Client: This site on ribosomal protein eS24 from Thermofilaceae pairs a strand edge with a helix, mixing exposed backbone, hydrophobic side chains and charges. How does a nanobody satisfy them all?

Target: MSQSTLKIISERVNRMVPRREIIVEIEHWGGGTPTRQQIVETVRNILNLPSSDVVVVRKILTSYGACVTRAYIHVYDSESRARAFEPKYILKRNGLVQEQQQQG

Starting nanobody: EVQLVESGGGLVQPGGSLRLSCAASGFTLKNSTMAWFRQAPGKEREGVSGIRISDGSTYYADSVKGRFTISSDNAKNTVYLQMNSLRPEDTAVYYCARIVRLQRGSTYFTFTFYWGKGTLVTVSS

Predicted starting complex, target first:
């Protein structure tokens, strides 16, 4: 049974948006490099984020030795705020592109 | 002993549906975080969906949003993955997982995963 760690390297609140801007390091996840969705799951669960929060992974870097992944993350209080402030290519990578608004 | 047993896999045509089940024993789902992962031949294991039982919050990989639904039945100690509109690229072994968090401080956390044995889903035309 292996253990992994998540460390918050820095956290800043951008009050103009608002959003949290967080850099985390994850010591490897089950012996492999985590995927974007694994990073989102880890951040949401380990930091106990509310279900309404939207996690946007901006950048993922794996350090030498392949044991640590650094992720640059923005956390918004809604999808509409994330769509307002993130570039479309970031929204697309995070599955936040909205094709057609539906009623109801 | 903690065990996760997946079932419901099988062969299905494109556009079809399957419902996967993950029966948990050795712990109660209450306050657990559970997830589905999958691994296609020659590829890395990837996250599909997850659920935090305490507040019902869910997440989905981009590739499955709108087609897959994760749910739980705490009375049966079971997590489900409803898979609709299946595609050949959904072919994989699907794994149920439990994420166990240990909190050591405000900026440093440890965690681990417990894995089921997996259930094979084949989507072929």
């Amino acid at each position: 049974m292996s253990q992994s760690t998540l460390k918050i390297i820095s956290e800043r609140v951008n009050r103009m948006v608002p959003r949290r801007e967080i850099i985390v390091e994850i010591e490897h996840w089950g012996g492999g490099t985590p995927t974007r969705q694994q990073i989102v799951e880890t951040v949401r669960n380990i930091l106990n984020l509310p279900s309404s929060d939207v996690v946007v992974v901006r950048k993922i870097l794996t350090s030498y030795g392949a044991c640590v992944t650094r992720a640059y993350i923005h956390v918004y209080d809604s999808e509409s705020r994330a769509r307002a402030f993130e570039p479309k290519y970031i929204l697309k990578r995070n599955g936040l592109v909205q094709e057609q608004q539906q009623q109801g | 002993e903690v065990q996760l047993v997946e079932s419901g896999g099988g062969l299905v045509q494109p556009g079809g549906s399957l419902r996967l089940s993950c029966a948990a024993s050795g712990f109660t789902l209450k306050n657990s975080t559970m997830a589905w992962f999958r691994q296609a031949p020659g590829k890395e294991r990837e996250g599909v969906s997850g659920i935090r039982i305490s507040d019902g919050s869910t997440y989905y990989a981009d590739s499955v949003k709108g087609r897959f639904t994760i749910s739980s039945d705490n009375a049966k100690n079971t997590v489900y993955l409803q898979m609709n509109s299946l595609r050949p690229e959904d072919t994989a072994v699907y794994y149920c997982a439990r994420i166990v968090r240990l909190q050591r401080g405000s900026t440093y956390f440890t965690f681990t995963f417990y894995w089921g044995k997996g259930t094979l889903v084949t989507v072929s035309s």

Consultant: The structures and binding effects are computed rather than measured, and may be mistaken. Numbering is sequential along each chain, with no antibody scheme. Initially, the binder's CDR3 loop pairs backbone to backbone with target S4, L6 and I8, while CDR1 and CDR2 meet the helix around target N45. Each mutant is built on and compared with the incumbent, the best design so far.

Client: In CDR2, S57 grazes target R44 and S51; in CDR3, F109 rests on target L6, I46 and L47. How does S57N/F109Y change affinity?

Consultant: Probably lowers it. No reliable pose emerges, so contacts cannot explain why.

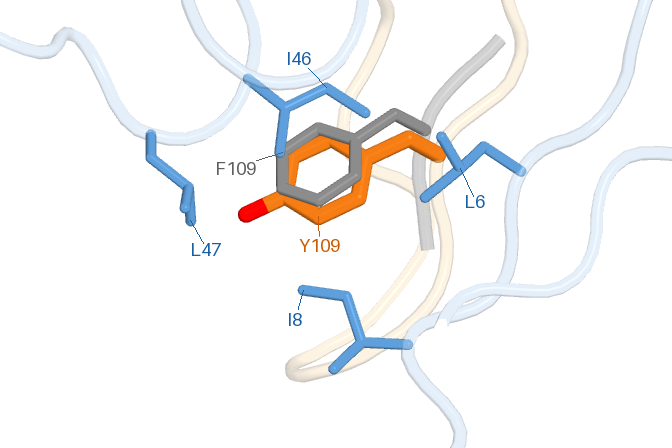
F109Y beside target L6, I8, I46 and L47, with the old side chain gray, the new orange and target residues blue. The close-ups each come from a single predicted structure, whose polar contacts are dashed; some don't hold up in repeat predictions, and the text doesn't count them.

Client: CDR3's R101 hydrogen-bonds to target N45's backbone and touches I46. Does R101Y/F109Y hurt or help?

Consultant: It is predicted to help greatly and becomes the incumbent. Y101 lies against target T42, N45 and I46, while Y109 keeps the backbone bond to target L6 and meets I8 and I46. The rings plausibly cover the hydrophobic surface between strand and helix together.

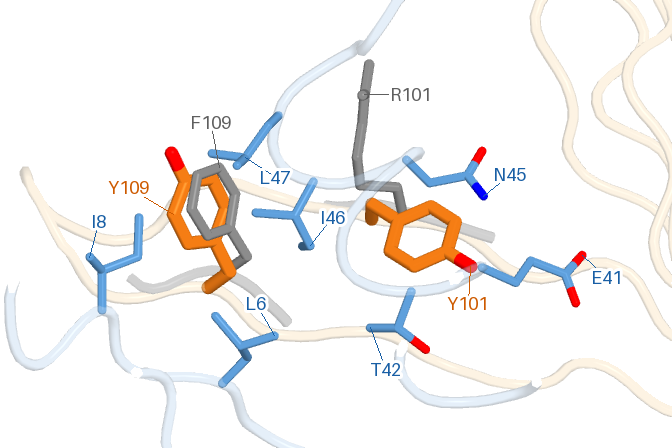
R101Y/F109Y with target L6, I8, T42, N45 and I46.

Client: In CDR3, Y108 lies on target T5 and K7, and Y114 on target M1. Is Y108K/Y114E an upgrade?

Consultant: No, a large predicted downgrade. K108 keeps only target T5, and E114 has no lasting partner. Repulsion from target K7 and lost aromatic packing may both contribute.

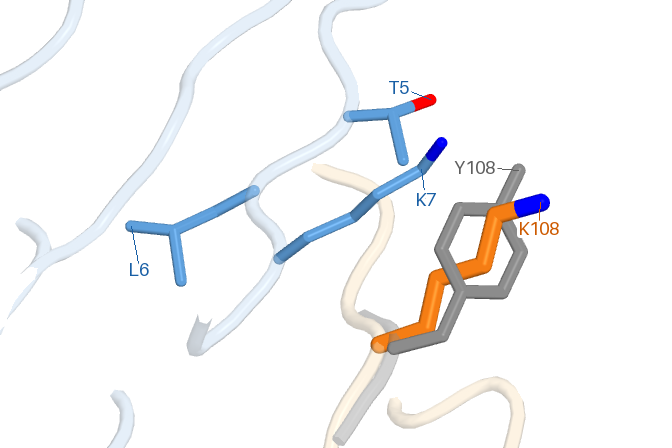
Y108K with target T5, L6 and K7.

Client: CDR3's T107 pairs with target I8, and its F113 touches target W29. What does T107I/F113L do to affinity?

Consultant: Probably lowers it sharply. The placement is uncertain, so blaming the lost ring is only a guess.

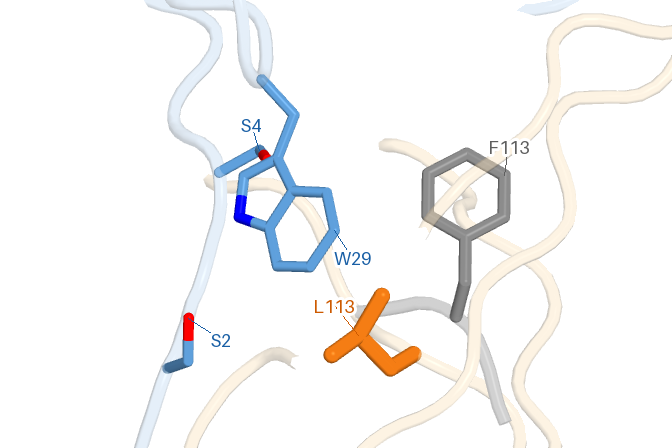
F113L with target S2, S4 and W29.

Client: G50P/Y108W replaces a CDR2 glycine with no stable contact and enlarges the ring over target T5 and K7. Help or harm?

Consultant: Severe harm is predicted, with no dependable pose. Proline might distort the nanobody's backbone, or tryptophan might be too bulky.

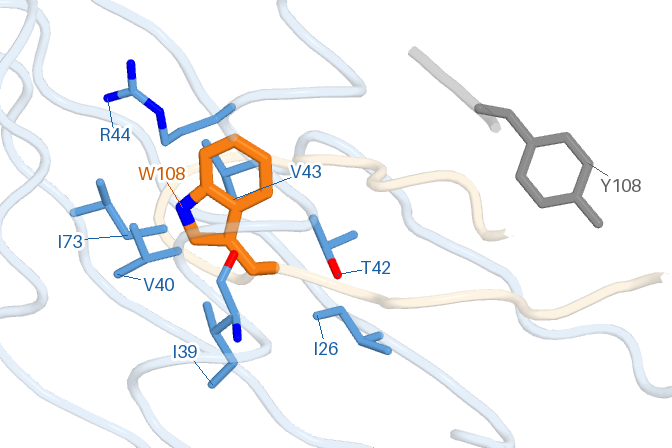
Y108W, laid onto the earlier pose, with target I26, I39, T42 and V43.

Client: Binder Y109 meets target I8 and I46, and CDR3's T112 meets target M1. Is Y109F/T112V an improvement?

Consultant: No, a large computed step down, without a settled pose. Both edits remove a hydroxyl, but the contacts do not show why that matters.

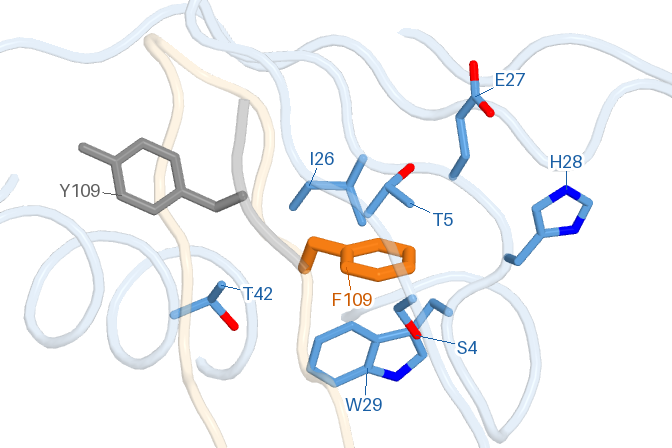
Y109F, laid onto the earlier pose, with target S4, I26, W29 and T42.

Client: In CDR2, R52 bonds to the backbone of target R44 and L49, despite R44's like charge, and Y59 leans on target E41. How does R52L/Y59S affect affinity?

Consultant: Probably weakens it greatly, and no trustworthy pose results. Leucine cannot make those side-chain hydrogen bonds and serine offers little packing, so either could be responsible.

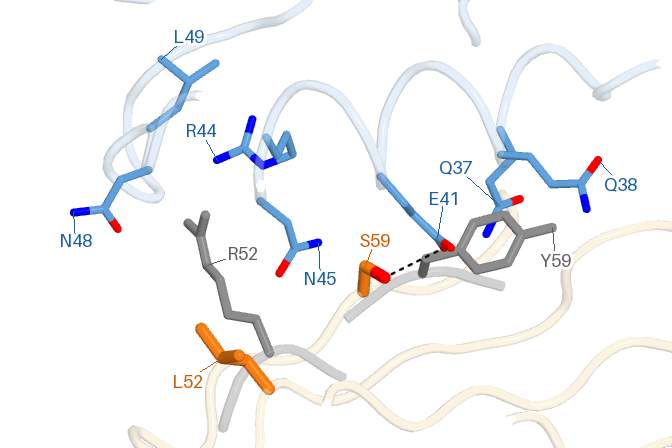
R52L/Y59S with target E41, R44, N48 and L49.

Client: Y59K/Y108Q removes the rings on target E41 and on T5 and K7. Say whether it hurts or helps.

Consultant: It likely hurts. K59 sits against the similarly charged target R44, and Q108 retains target K7 but loses T5. Repulsion is a plausible contributor.

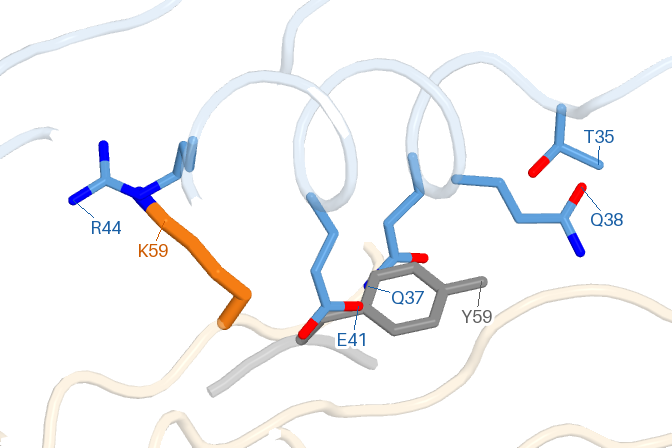
Y59K with target Q38, E41 and R44.

Client: CDR2's D55 has no regular partner, CDR3's R104 brushes target Q3, and binder F113 rests on target W29. Is D55S/R104G/F113Y an upgrade?

Consultant: No, a predicted downgrade. Y113 gains a backbone bond to target S2, but it and binder F111 leave target W29, and binder R52 loses its bond to target L49. The losses may outweigh the gain.

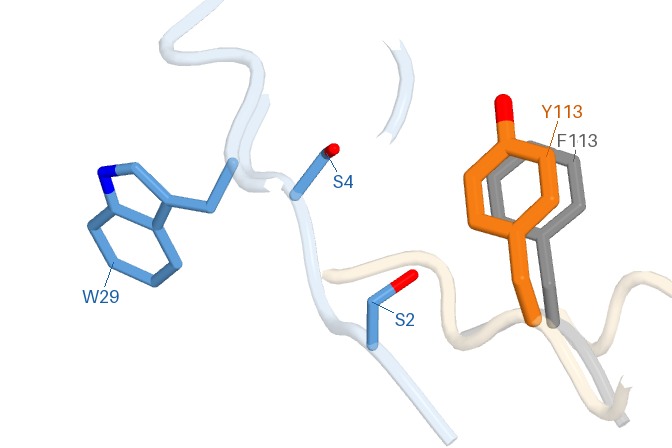
F113Y with target S2, S4 and W29.

Client: CDR3's F111 nestles among target S4, T5, L6, I26, W29 and T42, while binder T112 touches target M1. How does F111T/T112Y change affinity?

Consultant: Probably leaves it about unchanged, so the incumbent stays. T111 keeps the backbone bond to target S4 and touches W29, Y112 meets target Q3, and binder W115 bonds to target S2. These gains may offset the lost packing.

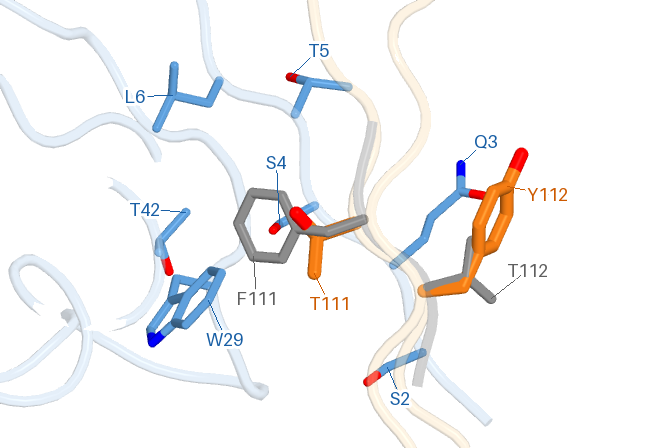
F111T/T112Y with target S2, Q3, S4 and W29.

Client: Binder Y101 covers target T42, N45 and I46, with binder T112 still on target M1. Does Y101R/T112A help or hurt?

Consultant: It is expected to hurt badly, and no clear pose forms. That fits a preference for a ring against the helix, though T112A may share the blame.

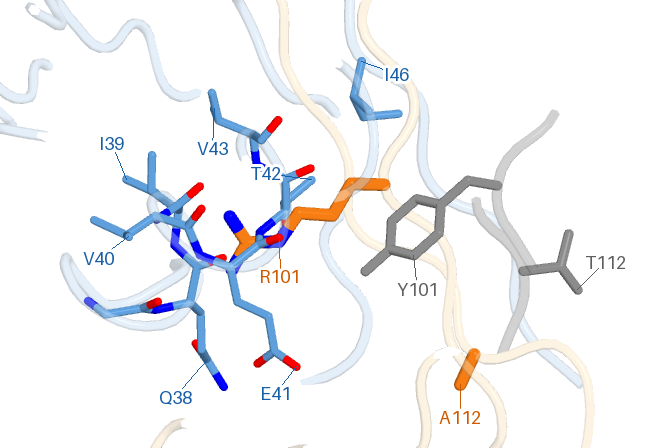
Y101R/T112A, laid onto the earlier pose, with target Q38, E41, T42 and I46.

Client: Binder S57 skims target S51, CDR3's I99 makes no sustained contact, and binder T107 lies against target I8. Is S57N/I99L/T107S an upgrade?

Consultant: Yes, a predicted upgrade, and the new incumbent. N57 bonds to target L49's backbone, L99 reaches target E41 and N45, and S107 keeps only its backbone pairing with target I8. The pose shifts, bringing binder F113 onto target Q38. Better engagement around the helix may explain the gain.

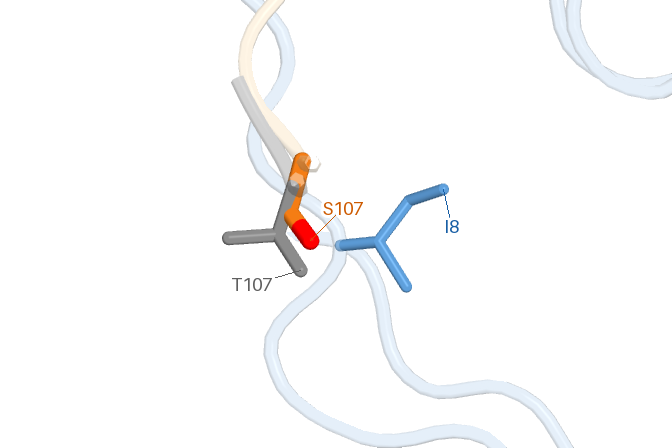
T107S with target I8.

Client: Binder Y108 now touches target T5, and binder F113 target Q38 and E41. What happens to affinity with Y108F/F113Y?

Consultant: It probably falls. F108 contacts target T5 and K7, but Y113 only grazes the helix and binder L99 loses target E41. The added hydroxyl may fit poorly there.

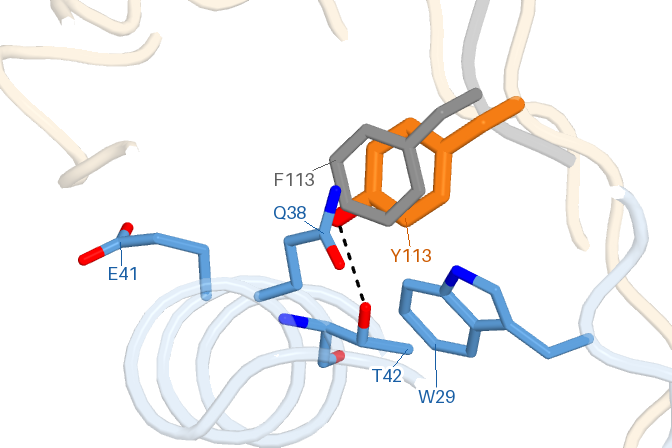
F113Y with target W29, Q38, E41 and T42.

Client: Binder N57 bonds to target L49, while binder Y101 and Y109 share target I46. Does N57F/Y101T/Y109L hurt or help?

Consultant: It likely hurts greatly, leaving no credible pose. Removing both rings and a hydrogen-bonding side chain may strip away too much support.

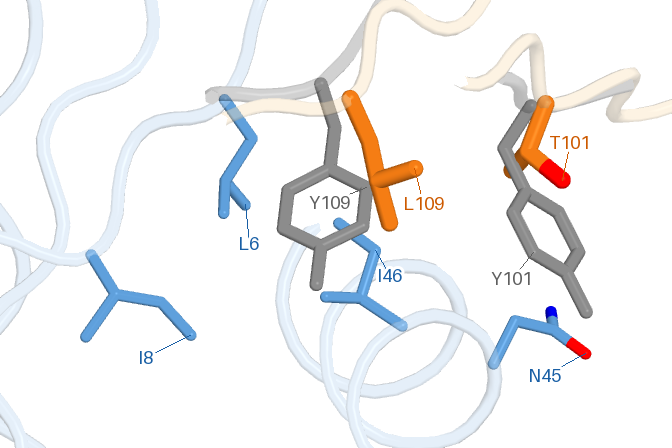
Y101T/Y109L with target L6, I8, N45 and I46.

Client: Binder D55 just reaches target N48, and binder Y109 sits on target I46. Is D55L/Y109D a step up?

Consultant: No, a steep predicted step down, with the placement unresolved. A carboxylate would plausibly be costly to bury against that hydrophobic patch.

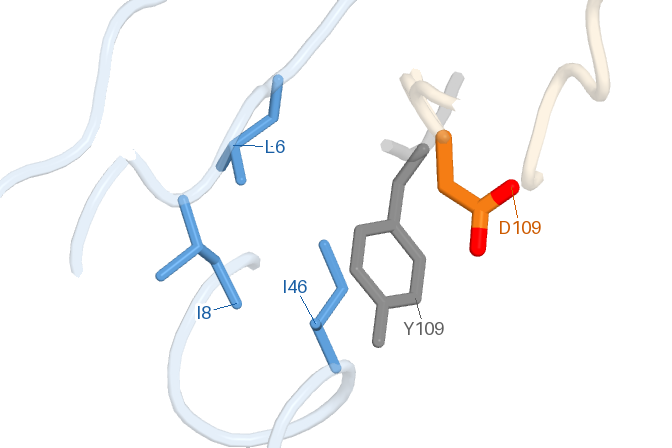
Y109D, laid onto the earlier pose, with target L6, I8 and I46.

Client: Binder L99 touches target E41 and N45, and binder F111 sits among target L6, I26 and T42. How does L99E/F111Y change affinity?

Consultant: Probably lowers it greatly. The pose shifts, and Y111 keeps most contacts while E99 scarcely reaches target E41. Repulsion between the acids is a reasonable suspect.

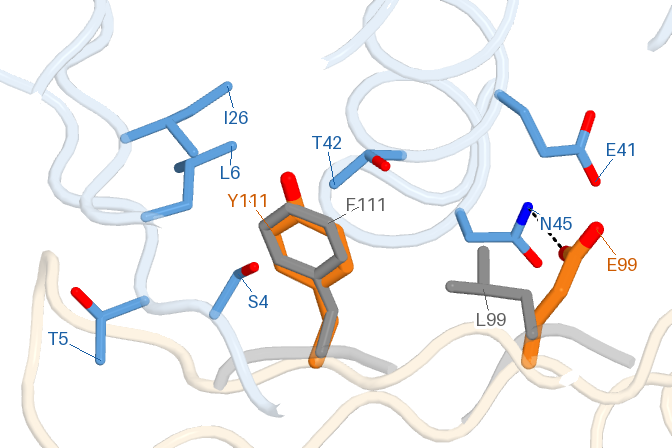
L99E/F111Y with target L6, I26, E41, T42 and N45.

Client: CDR1's T33 hydrogen-bonds to target N45, and binder Y108 rests on target T5. Say whether T33A/Y108E hurts or helps.

Consultant: It is predicted to help and becomes the incumbent. A33 only brushes target E41 and N45, while E108 lies along target T5 and K7. Glutamate may complement that lysine, although no salt bridge appears and the alanine could also contribute.

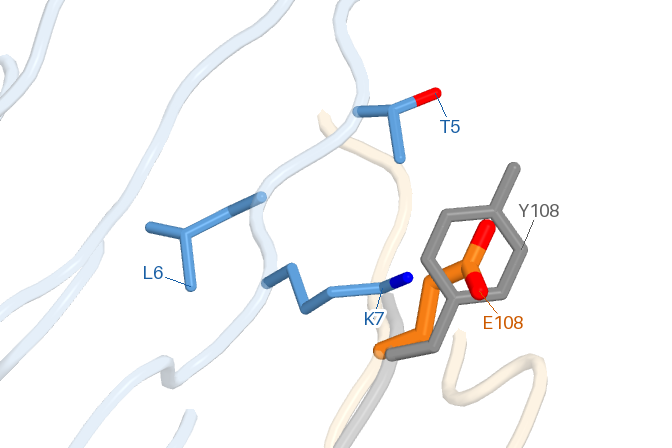
Y108E with target T5, L6 and K7.

Client: CDR3's T110 meets target Q3, and binder F113 covers target Q38 and E41. Is T110Q/F113A an upgrade?

Consultant: No, a large modelled downgrade. Q110 keeps target Q3, but A113 trades the helix for a backbone bond to target S2, and framework D62 loses its salt bridge to target R83. The ring may help hold the binder's orientation.

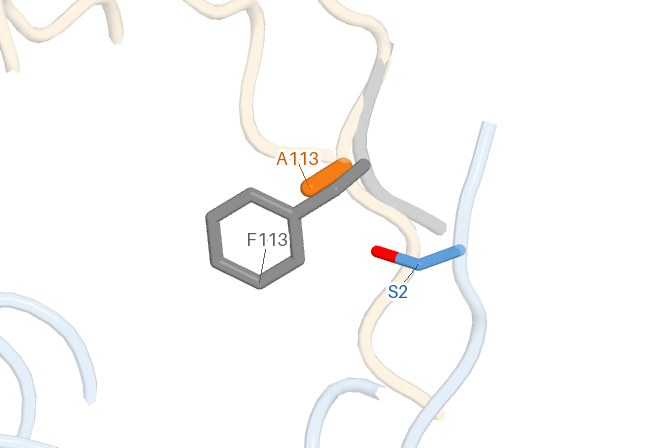
F113A with target S2, the old binder laid onto the new pose.

Client: Y109F/F113L alters the ring on target I46 and the one on Q38 and E41. How does affinity respond?

Consultant: It probably drops sharply. F109 keeps the same contacts, whereas L113 only skims target M1 and Q38, and the salt bridge to target R83 again disappears. That points toward F113L without clearing Y109F.

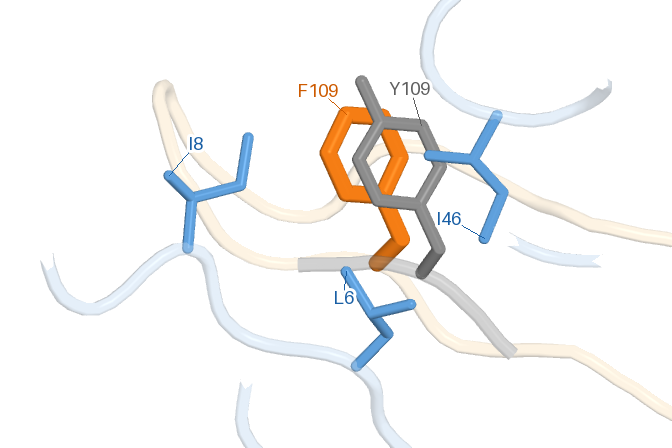
Y109F with target L6, I8 and I46.

Client: Which design comes out best overall?

Consultant: The one carrying T33A/S57N/I99L/R101Y/T107S/Y108E/F109Y. It has a confidently modelled interface and is predicted to bind far better than the start.

Its sequence: EVQLVESGGGLVQPGGSLRLSCAASGFTLKNSAMAWFRQAPGKEREGVSGIRISDGNTYYADSVKGRFTISSDNAKNTVYLQMNSLRPEDTAVYYCARLVYLQRGSSEYTFTFYWGKGTLVTVSS

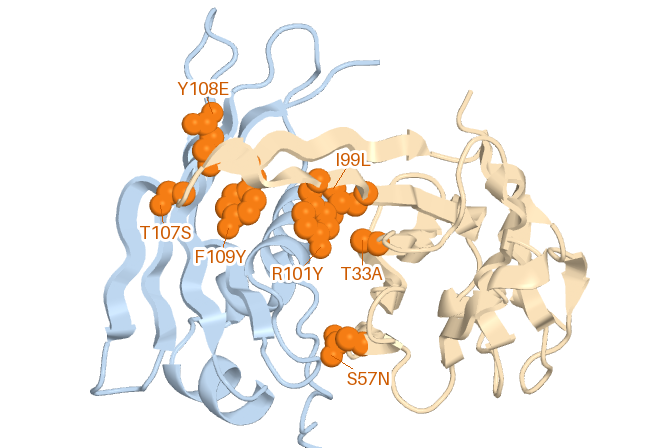
The final complex, with the target pale blue, the binder pale orange and side chains that differ from the start as orange spheres.

Client: What does this target want from a binder?

Consultant: The predictions favor a CDR3 strand whose positions 107, 109 and 111 pair with the backbone of target I8, L6 and S4. On the binder, they favor tyrosines at 101 and 109 around target I46, leucine at 99 and phenylalanine at 113 against the helix, and glutamate at 108 beside target K7. Binder R52 and N57 offer hydrogen bonds near target L49, and framework D62 and K65 form salt bridges with target R83 and E79. Small residues suffice at binder 33 and 107, and even the well-packed F111 can give way to threonine when T112Y accompanies it.

They disfavor mutants that put lysine near target K7 or R44, put an acid against target E41 or I46, or replace binder Y101, Y109 or F113, even conservatively. Every mutant combines edits, so these preferences are inferences, and context matters: S57N and F109Y lose as a pair on the starting design, yet both belong to the best one.